# Reading a nanobody interface with ammonia monooxygenase

The target was a Burkholderiaceae protein annotated as ammonia monooxygenase, possibly a single domain of it. Its binding site spread across several strands, the neighbouring loops and a helix.

Target sequence: MKIEELKRDDGVRTMMFECPGCGFLHQVHVAGTNVPVWGWNGCMDRPTFTPSVLVTGVKQLTDEQHETYLKTGALPEAEPLRCHSFVTDGRIQFLDDCMHALAGQTVELSDVE

The binder was a nanobody with this starting sequence: EVQLVESGGGLVQPGGSLTLSCAASGFTVSNRPMAWYRQAPGKKRELVAGITPDGTRLYMDSVKGRFTISRDNAKNSVYLQMNSLRAEDTAVYYCATSADEDDFDDFNERFLWGQGTLVTVSS

A model of the two together, with the target as the first chain:
Amino acid sequence: MKIEELKRDDGVRTMMFECPGCGFLHQVHVAGTNVPVWGWNGCMDRPTFTPSVLVTGVKQLTDEQHETYLKTGALPEAEPLRCHSFVTDGRIQFLDDCMHALAGQTVELSDVE
Amino acid sequence: EVQLVESGGGLVQPGGSLTLSCAASGFTVSNRPMAWYRQAPGKKRELVAGITPDGTRLYMDSVKGRFTISRDNAKNSVYLQMNSLRAEDTAVYYCATSADEDDFDDFNERFLWGQGTLVTVSS
């Protein structure tokens, strides 16, 4: 399976997938109220979400940077992240505006197992 | 500035219970997403449970109904009550929060976690 469901107590239905460009999980709400909701084809092995998925924020710490934070309390300067993609039939197509190495590429989503 | 200290891990028999505690400093626990992650030997770190600033609780399917996340704003702490423990729950457990106070409001932000606390479920 390429996605997992996150069980919530607010009636919102949320799916998660491992992003090969960002190296961490992205969340997509597929049902509920008071949140943006995506269309989902109902498939866990070959997911399609509509419309595009946009994640903005700051890049995750590397393991080395996190180790330094644990030892010293020091954090590196926040480095911006933009990940913009279409997820179709179990593949992720990254748009050119992504701030990671897979920008402009289409790759298969990883299996959770 | 942001610091998270996990405690409460230990050795417990299958079917047993433990309460993990996370003491936070450098921020207010009700203002950021808070989560518990775990890492078993040879596996990737995985989300276990989370609580949003507005109090919505989230659980992975494998722990739903057995684990409960809670927050005590007066003590600036987060807890994980673990019941009906199984051998597969053996892992180092980490308390986590977002590293920044920016406009980001989900668990996909830059996260920090503490040193962890070991839970061993063994007969």

Residues are numbered sequentially along each chain, not by an antibody scheme. The binder's CDR2 loop lay along target residues Leu6 to Asp10, while CDR3 reached from target Phe24, across the loop holding Val58 to Leu61, to the helix bearing His66 and Tyr69.

All structures and outcomes here were computed predictions about the interface, not measurements. Each design was made from the running best and compared with it.

## CDR3 along the target's Val58 loop

The first substitution, E109T, replaced a binder glutamate whose backbone hydrogen-bonded to target Gln60. In this variant, the binder's predicted hold on the target was stronger, and E109T was carried forward. Thr109 only grazed target Phe24 and Val58, while binder Leu47 gained contact with target Met16. A smaller, uncharged side chain may have let the loop settle more comfortably.

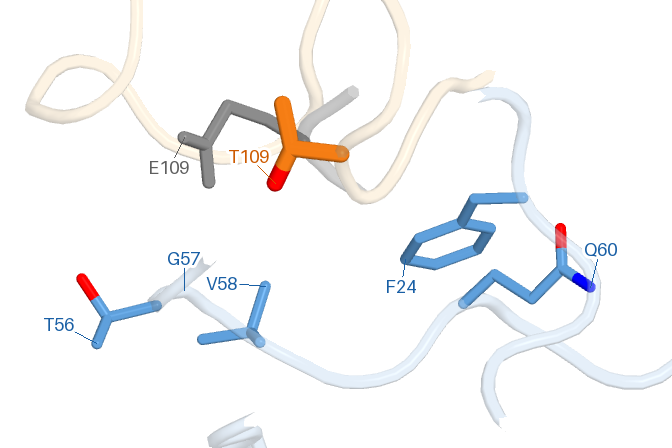
E109T is shown near target Phe24, Val58 and Gln60, with the old side chain gray, the new one orange and target residues blue. Here and below, any dashes link polar atoms that lie close in one sampled model; the text counts only contacts that most of the models share.

Next, D106N/R110F was examined. Binder Asp106 had brushed target Gln27, while Arg110 had rested against target Val58 to Leu61 and Ala78 and hydrogen-bonded to the Pro76 backbone. Predicted binding was essentially unaffected, so the running best stayed. Asn106 remained peripheral, and Phe110 made only a backbone hydrogen bond to target Gln60. New contacts elsewhere, including a salt bridge from binder Asp105 to target Arg8, may have offset the loss of the arginine.

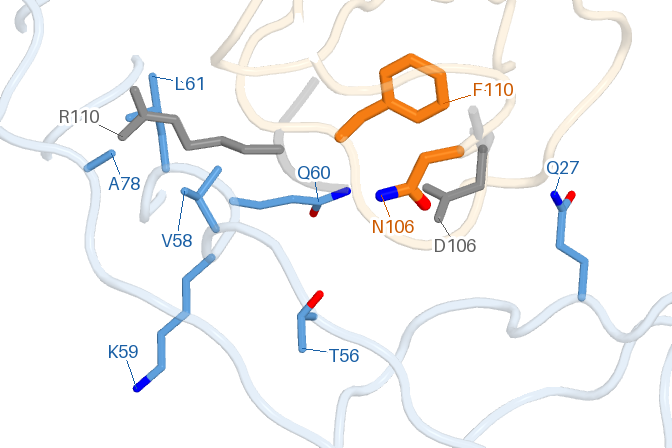
D106N/R110F is shown with target Gln27, Thr56, Val58 to Leu61 and Ala78.

D100E/F111L changed binder Asp100, at the edge of target Val58, and Phe111, at the edge of target His66. The modelled effect was a tighter hold, and both substitutions were kept. Glu100 now lay against target Val58, and the Leu111 backbone hydrogen-bonded to target Gln60. Glutamate's extra methylene could have supplied reach, and leucine could have eased backbone placement, but neither was tested alone.

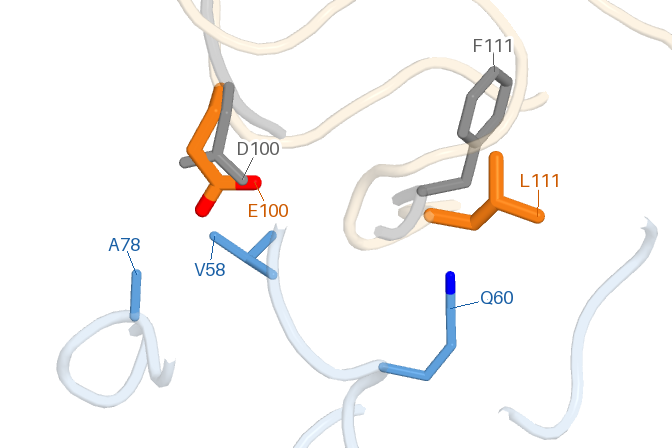
D100E/F111L is shown with target Val58, Gln60 and Ala78.

P33I/D106L replaced binder Pro33, a CDR1 residue without persistent target contact, and Asp106, which skimmed target Gln27. With this pair, the complex was predicted to form more readily, and the design became the running best. Ile33 stayed off the target, and Leu106 only brushed target Gln60. However, binder Phe107 now nestled against target Met16, Phe24 and Leu25, while some other contacts, including binder Leu47 with Met16, disappeared. The benefit was probably indirect, with a rearranged CDR3 bringing an aromatic ring onto a hydrophobic patch.

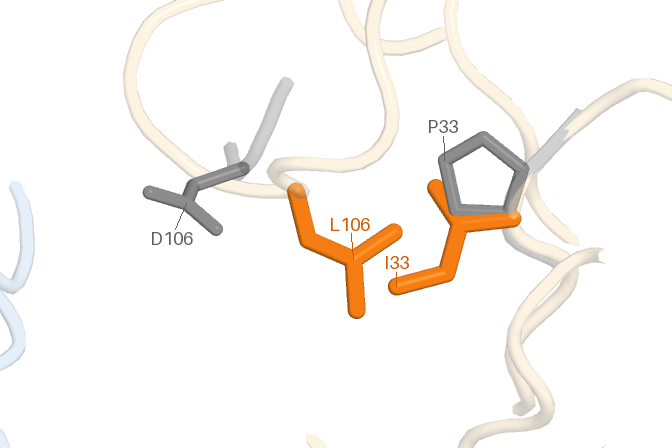
P33I/D106L is shown with the old binder laid onto the new pose and no target residue close enough to draw.

## CDR2 beside target Leu6 to Asp10

T56R/D105N altered binder Thr56, which leaned on target Asp10, and Asp105, which hydrogen-bonded to target Gln27. This variant was expected to bind less tightly than the running best and was set aside. Arg56 formed a salt bridge with Asp10, but Asn105 had no lasting target contact. Losing the Gln27 bond may have outweighed the new charge pair, since exposed salt bridges often contribute little in water.

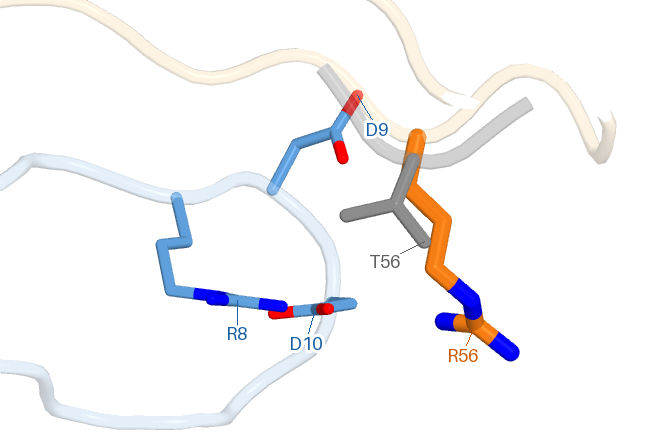
T56R is shown with target Arg8, Asp9 and Asp10.

L58D replaced the binder leucine lying against target Leu6 and Arg8. In this variant the computed hold was weaker, so leucine stayed. Asp58 touched the same neighbours, while binder Asn108 lost contact with target Phe24. Leu6 and the aliphatic stem of Arg8 probably suited a nonpolar partner better than a carboxylate, which is costly to strip of water, even beside an arginine.

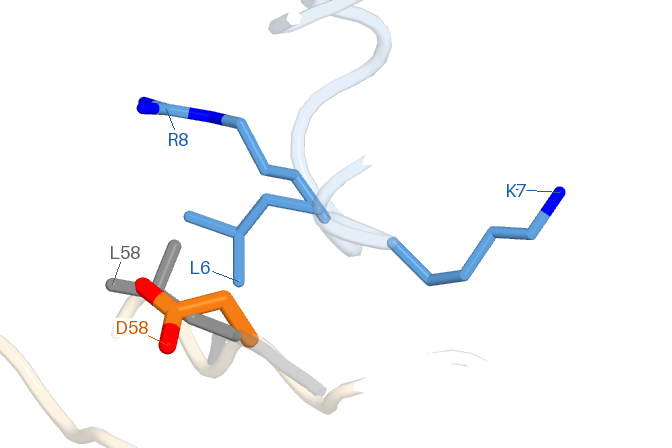
L58D is shown with target Leu6, Lys7 and Arg8.

In G55R/R57T, both binder positions faced target Asp9, which Gly55 grazed and Arg57 held through backbone hydrogen bonds. Predicted binding was little affected, and the pair was not adopted. Arg55 stayed marginal, while Thr57 preserved the backbone bonds and added a hydrogen bond to Asp9. Position 57 seemed to work mainly through its main chain.

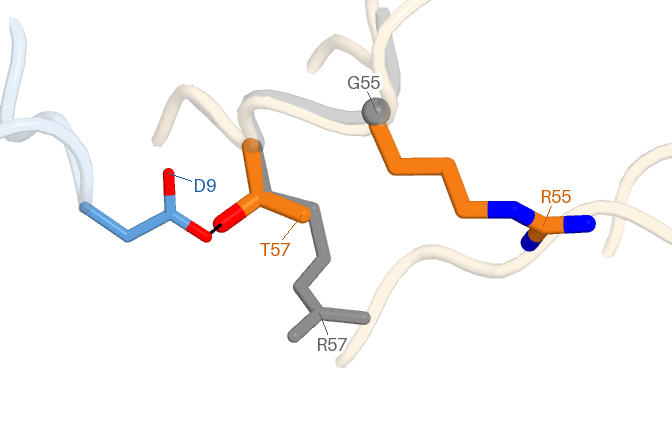
G55R/R57T is shown beside target Asp9.

R57K/E100D exchanged that same binder arginine and shortened Glu100, which rested on target Val58. The modelled hold was neither clearly tighter nor looser, leaving the running best in place. Lys57 kept the backbone bonds to target Asp9, whereas Asp100 lost steady contact. This suggested that the glutamate's contact with Val58 mattered little in this background.

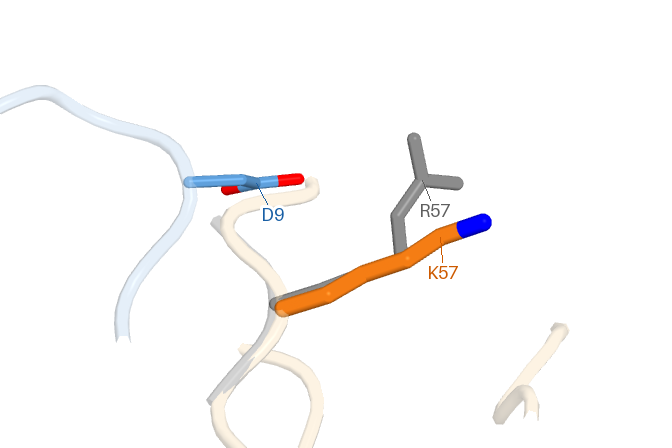
R57K is shown beside target Asp9.

## The central strands and their flanking loops

E100I/F107Y changed binder Glu100, against target Val58, and Phe107, which covered target Met16, Phe24 and Leu25 and bonded through its backbone to Gln60. With these substitutions the complex was predicted to form less readily, and neither was kept. Ile100 scarcely reached Val58, and Tyr107 traded Phe24 for target Gln27. Binder Asn108 also lost its Phe24 contact and its hydrogen bonds to target Thr56 and Val58. The added hydroxyl may have displaced the ring and its neighbour, though Ile100 could have contributed.

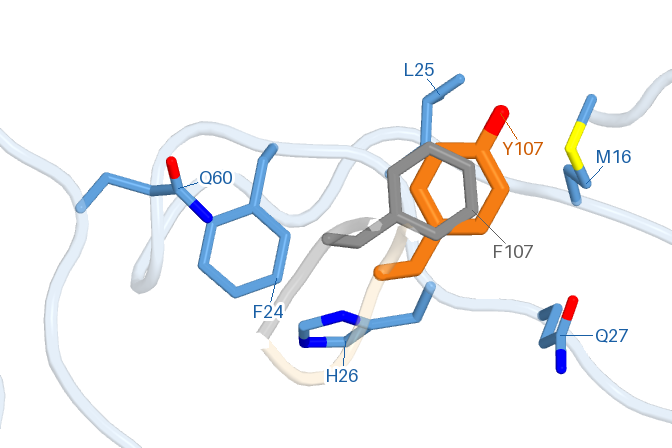
F107Y is shown with target Met16, Phe24 to Gln27 and Gln60.

D105I/R110K replaced binder Asp105, the partner of target Gln27, and Arg110, which contacted target Val58, Leu61, Ala78 and the Pro76 backbone. The variant was expected to bind far less tightly than the running best and was dropped. Ile105 made no stable contact, and Lys110 kept all of those partners except Ala78. Binder Phe107 also left its hydrophobic patch. The size of the loss probably reflected this wider disturbance of CDR3, which either substitution might have caused.

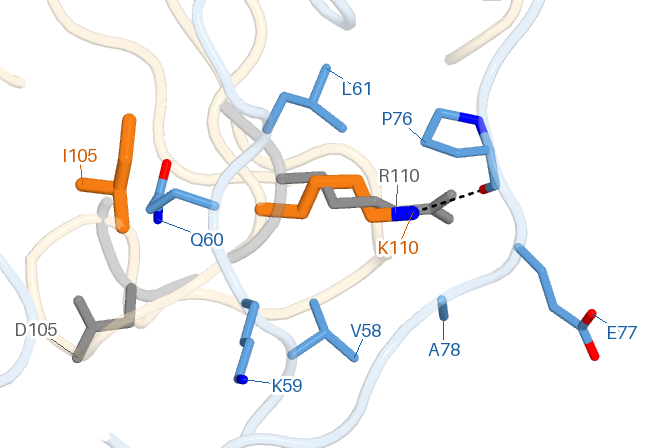
D105I/R110K is shown with target Val58 to Leu61 and Pro76 to Ala78.

G55Y/F107I altered binder Gly55, at the fringe of target Asp9, and Phe107, on target Met16, Phe24 and Leu25. In this variant the predicted hold was weaker, and the running best stood. Tyr55 remained peripheral. Ile107 touched target Met16, Leu25, His26 and Gln27 but missed Phe24, and binder Asn108 lost its Phe24 contact and its bond to target Thr56. Hydrophobicity alone may not have replaced a flat ring, although Tyr55 could not be cleared of blame.

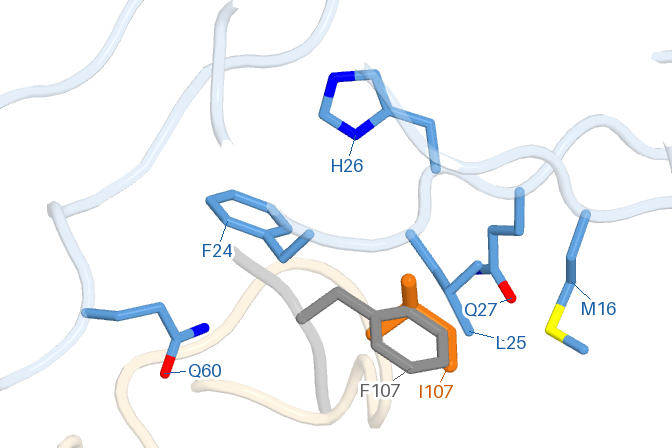
F107I is shown with target Met16, Phe24 to Gln27 and Gln60.

T56D/L111W was examined next. Binder Thr56 had lain against target Asp10, and Leu111 had lightly touched target Leu61 and His66. Computed binding was greatly diminished, and the pair was discarded. Asp56 placed a negative charge near target Asp9 and Asp10. Trp111 gained a backbone bond to target Gln60, but binder Phe107 lost its contacts with target Phe24 and Gln60, and Asn108 its backbone pairing with target Val58. Charge repulsion and a bulky ring shifting CDR3 were both plausible causes.

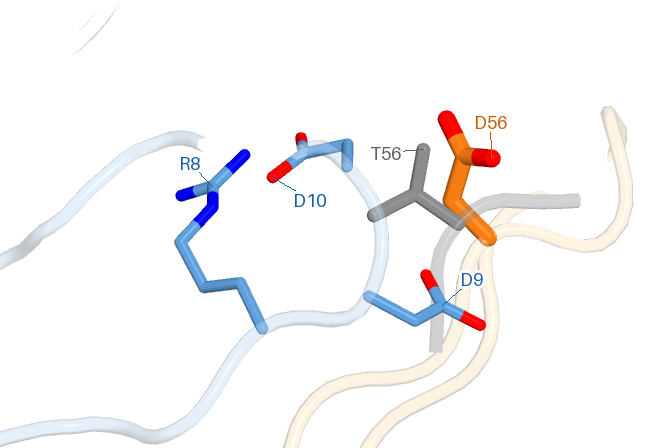
T56D is shown with target Arg8, Asp9 and Asp10.

## From the target's helix across the binder's loops

L112Y replaced the binder leucine resting on Tyr69 of the target helix. The modelled effect was a hold about as tight as before, so leucine was retained. Tyr112 reached target Leu75 as well as Tyr69. This edge apparently had room for a larger side chain but offered little reward for it.

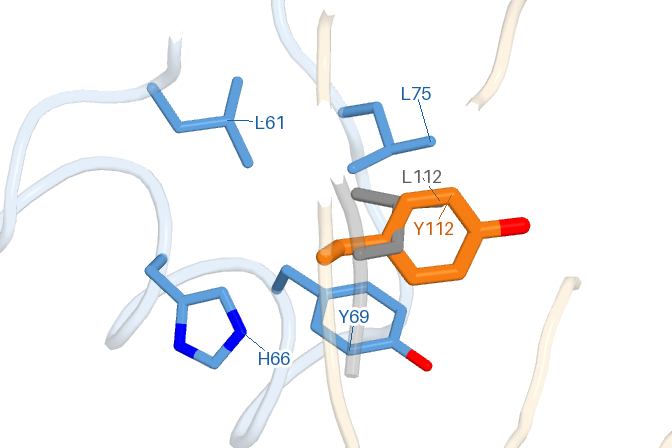
L112Y is shown with target Leu61, His66, Tyr69 and Leu75.

E100Y/F107K changed binder Glu100, beside target Val58, and Phe107, over target Met16, Phe24 and Leu25. With this pair the complex was predicted to form less readily, and it was not carried forward. Tyr100 still met Val58, but Lys107 contacted only target Gln27, and binder Asn108 lost contacts with target Phe24, Val55 and Val58. A charged amine probably suited the hydrophobic patch poorly, although its effect was not isolated.

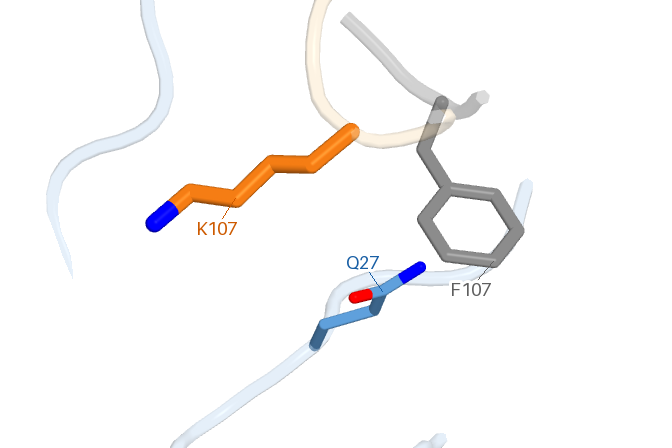
F107K is shown near target Gln27, with the old binder laid onto the new pose.

R57K/D103A involved binder Arg57, backbone-bonded to target Asp9, and Asp103, which had no regular target partner. The variant was expected to bind about as tightly as the running best, which stayed. Lys57 kept those bonds and leaned on Asp9, while Ala103 remained unengaged. Binder Asn108 lost contact with target Phe24 here too, suggesting that this loss alone did not explain the earlier setbacks.

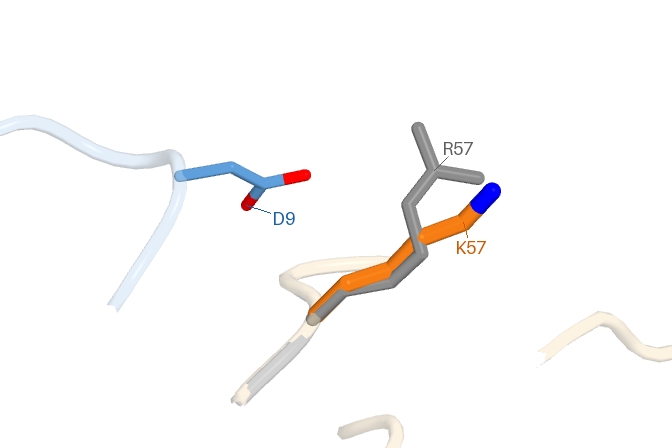
R57K is shown with target Asp9.

L58E/R110Y replaced binder Leu58, against target Leu6 and Arg8, and Arg110, against target Val58, Leu61, Pro76 and Ala78. In this variant the predicted hold was far weaker, and the design was rejected. The binder could not be placed reliably on the target, so no contacts could explain the result. A penalty for acid at position 58 would agree with L58D, but the share due to Tyr110 was unknown.

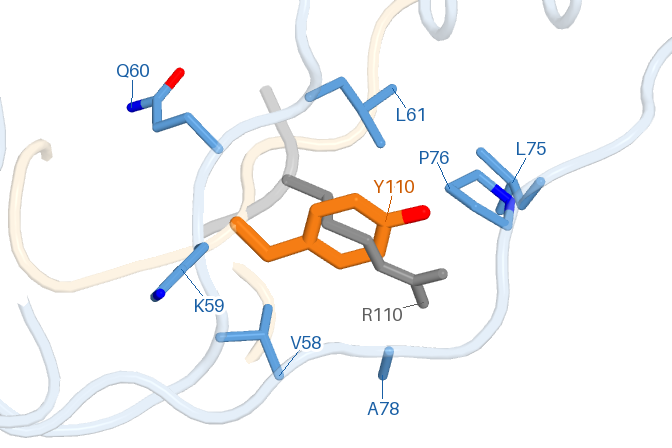
R110Y is shown with target Val58 to Leu61, Leu75, Pro76 and Ala78.

R57K was then examined alone, at the binder position whose backbone paired with target Asp9. Predicted binding was essentially unaffected, and arginine stayed. Lys57 preserved the hydrogen bonds and settled against Asp9, again consistent with an interaction carried by the backbone.

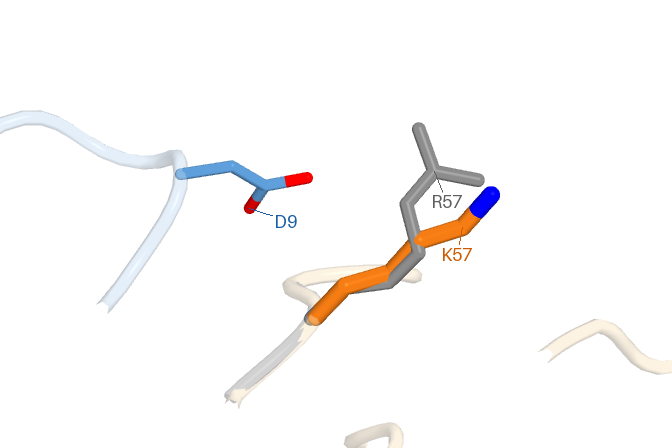
The single substitution R57K is shown beside target Asp9.

I33L exchanged a binder CDR1 isoleucine that had no sustained contact with the target. The computed hold was neither appreciably tighter nor looser, and isoleucine was kept. Leu33 also stayed clear of the target, so these similar side chains were probably interchangeable.

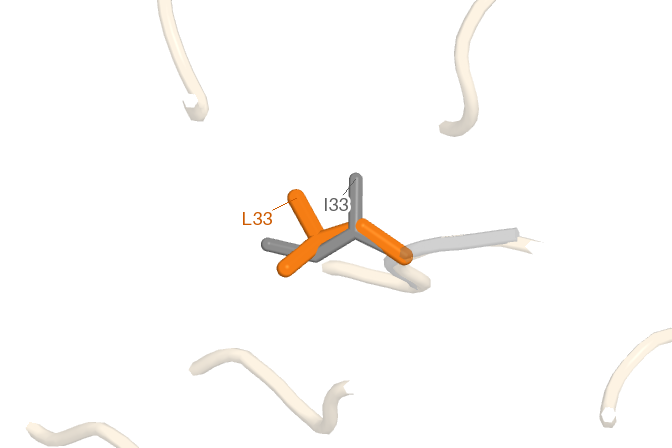
I33L is shown with no target residue near enough to draw.

## The whole interface

The best design overall carried P33I/D100E/D106L/E109T/F111L. It was predicted to bind far better than the starting design, with a confidently modelled interface.

Its sequence: EVQLVESGGGLVQPGGSLTLSCAASGFTVSNRIMAWYRQAPGKKRELVAGITPDGTRLYMDSVKGRFTISRDNAKNSVYLQMNSLRAEDTAVYYCATSAEEDDFDLFNTRLLWGQGTLVTVSS

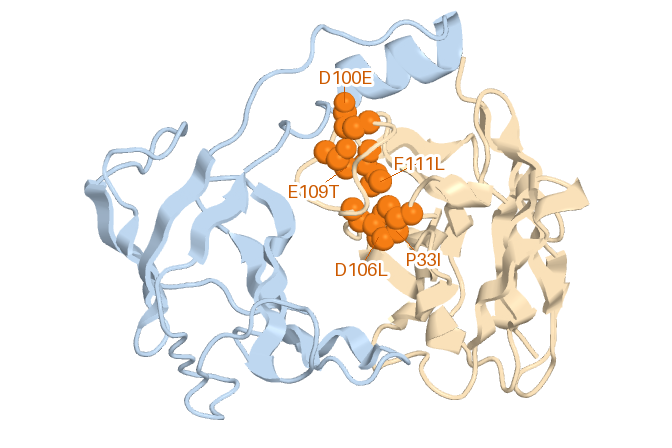
The whole final complex is shown with the target pale blue, the binder pale orange and side chains that differ from the start as orange spheres.

In CDR3, the predictions favored binder Phe107 on target Met16, Phe24 and Leu25, with binder Asn108 and a small, neutral Thr109 pairing with the backbone of target Val58. Designs with tyrosine, isoleucine or lysine at 107 all fared worse, as did those that removed binder Asp105 from target Gln27, though each carried a second substitution. Binder Arg110 spanned target Val58, Leu61, Pro76 and Ala78, and no design replacing it did better. Hydrophobic residues at binder positions 33 and 106 were favored as a pair, as were Glu100 and Leu111.

In CDR2, the predictions favored nonpolar Leu58 against target Leu6 and Arg8, neutral Thr56 beside target Asp10, and intact backbone pairing at position 57, where side chains could vary. At the margins, binder Lys44 and Asp61 formed salt bridges with target Glu18 and Lys7, and binder Trp113 met target His66, though none was varied. Either leucine or tyrosine at binder position 112 suited target Tyr69.

Allowing for the ambiguity of paired substitutions, the predictions argued against acidic side chains at binder positions 56 and 58, tryptophan at 111, and changes that pulled Phe107 off the target's hydrophobic patch.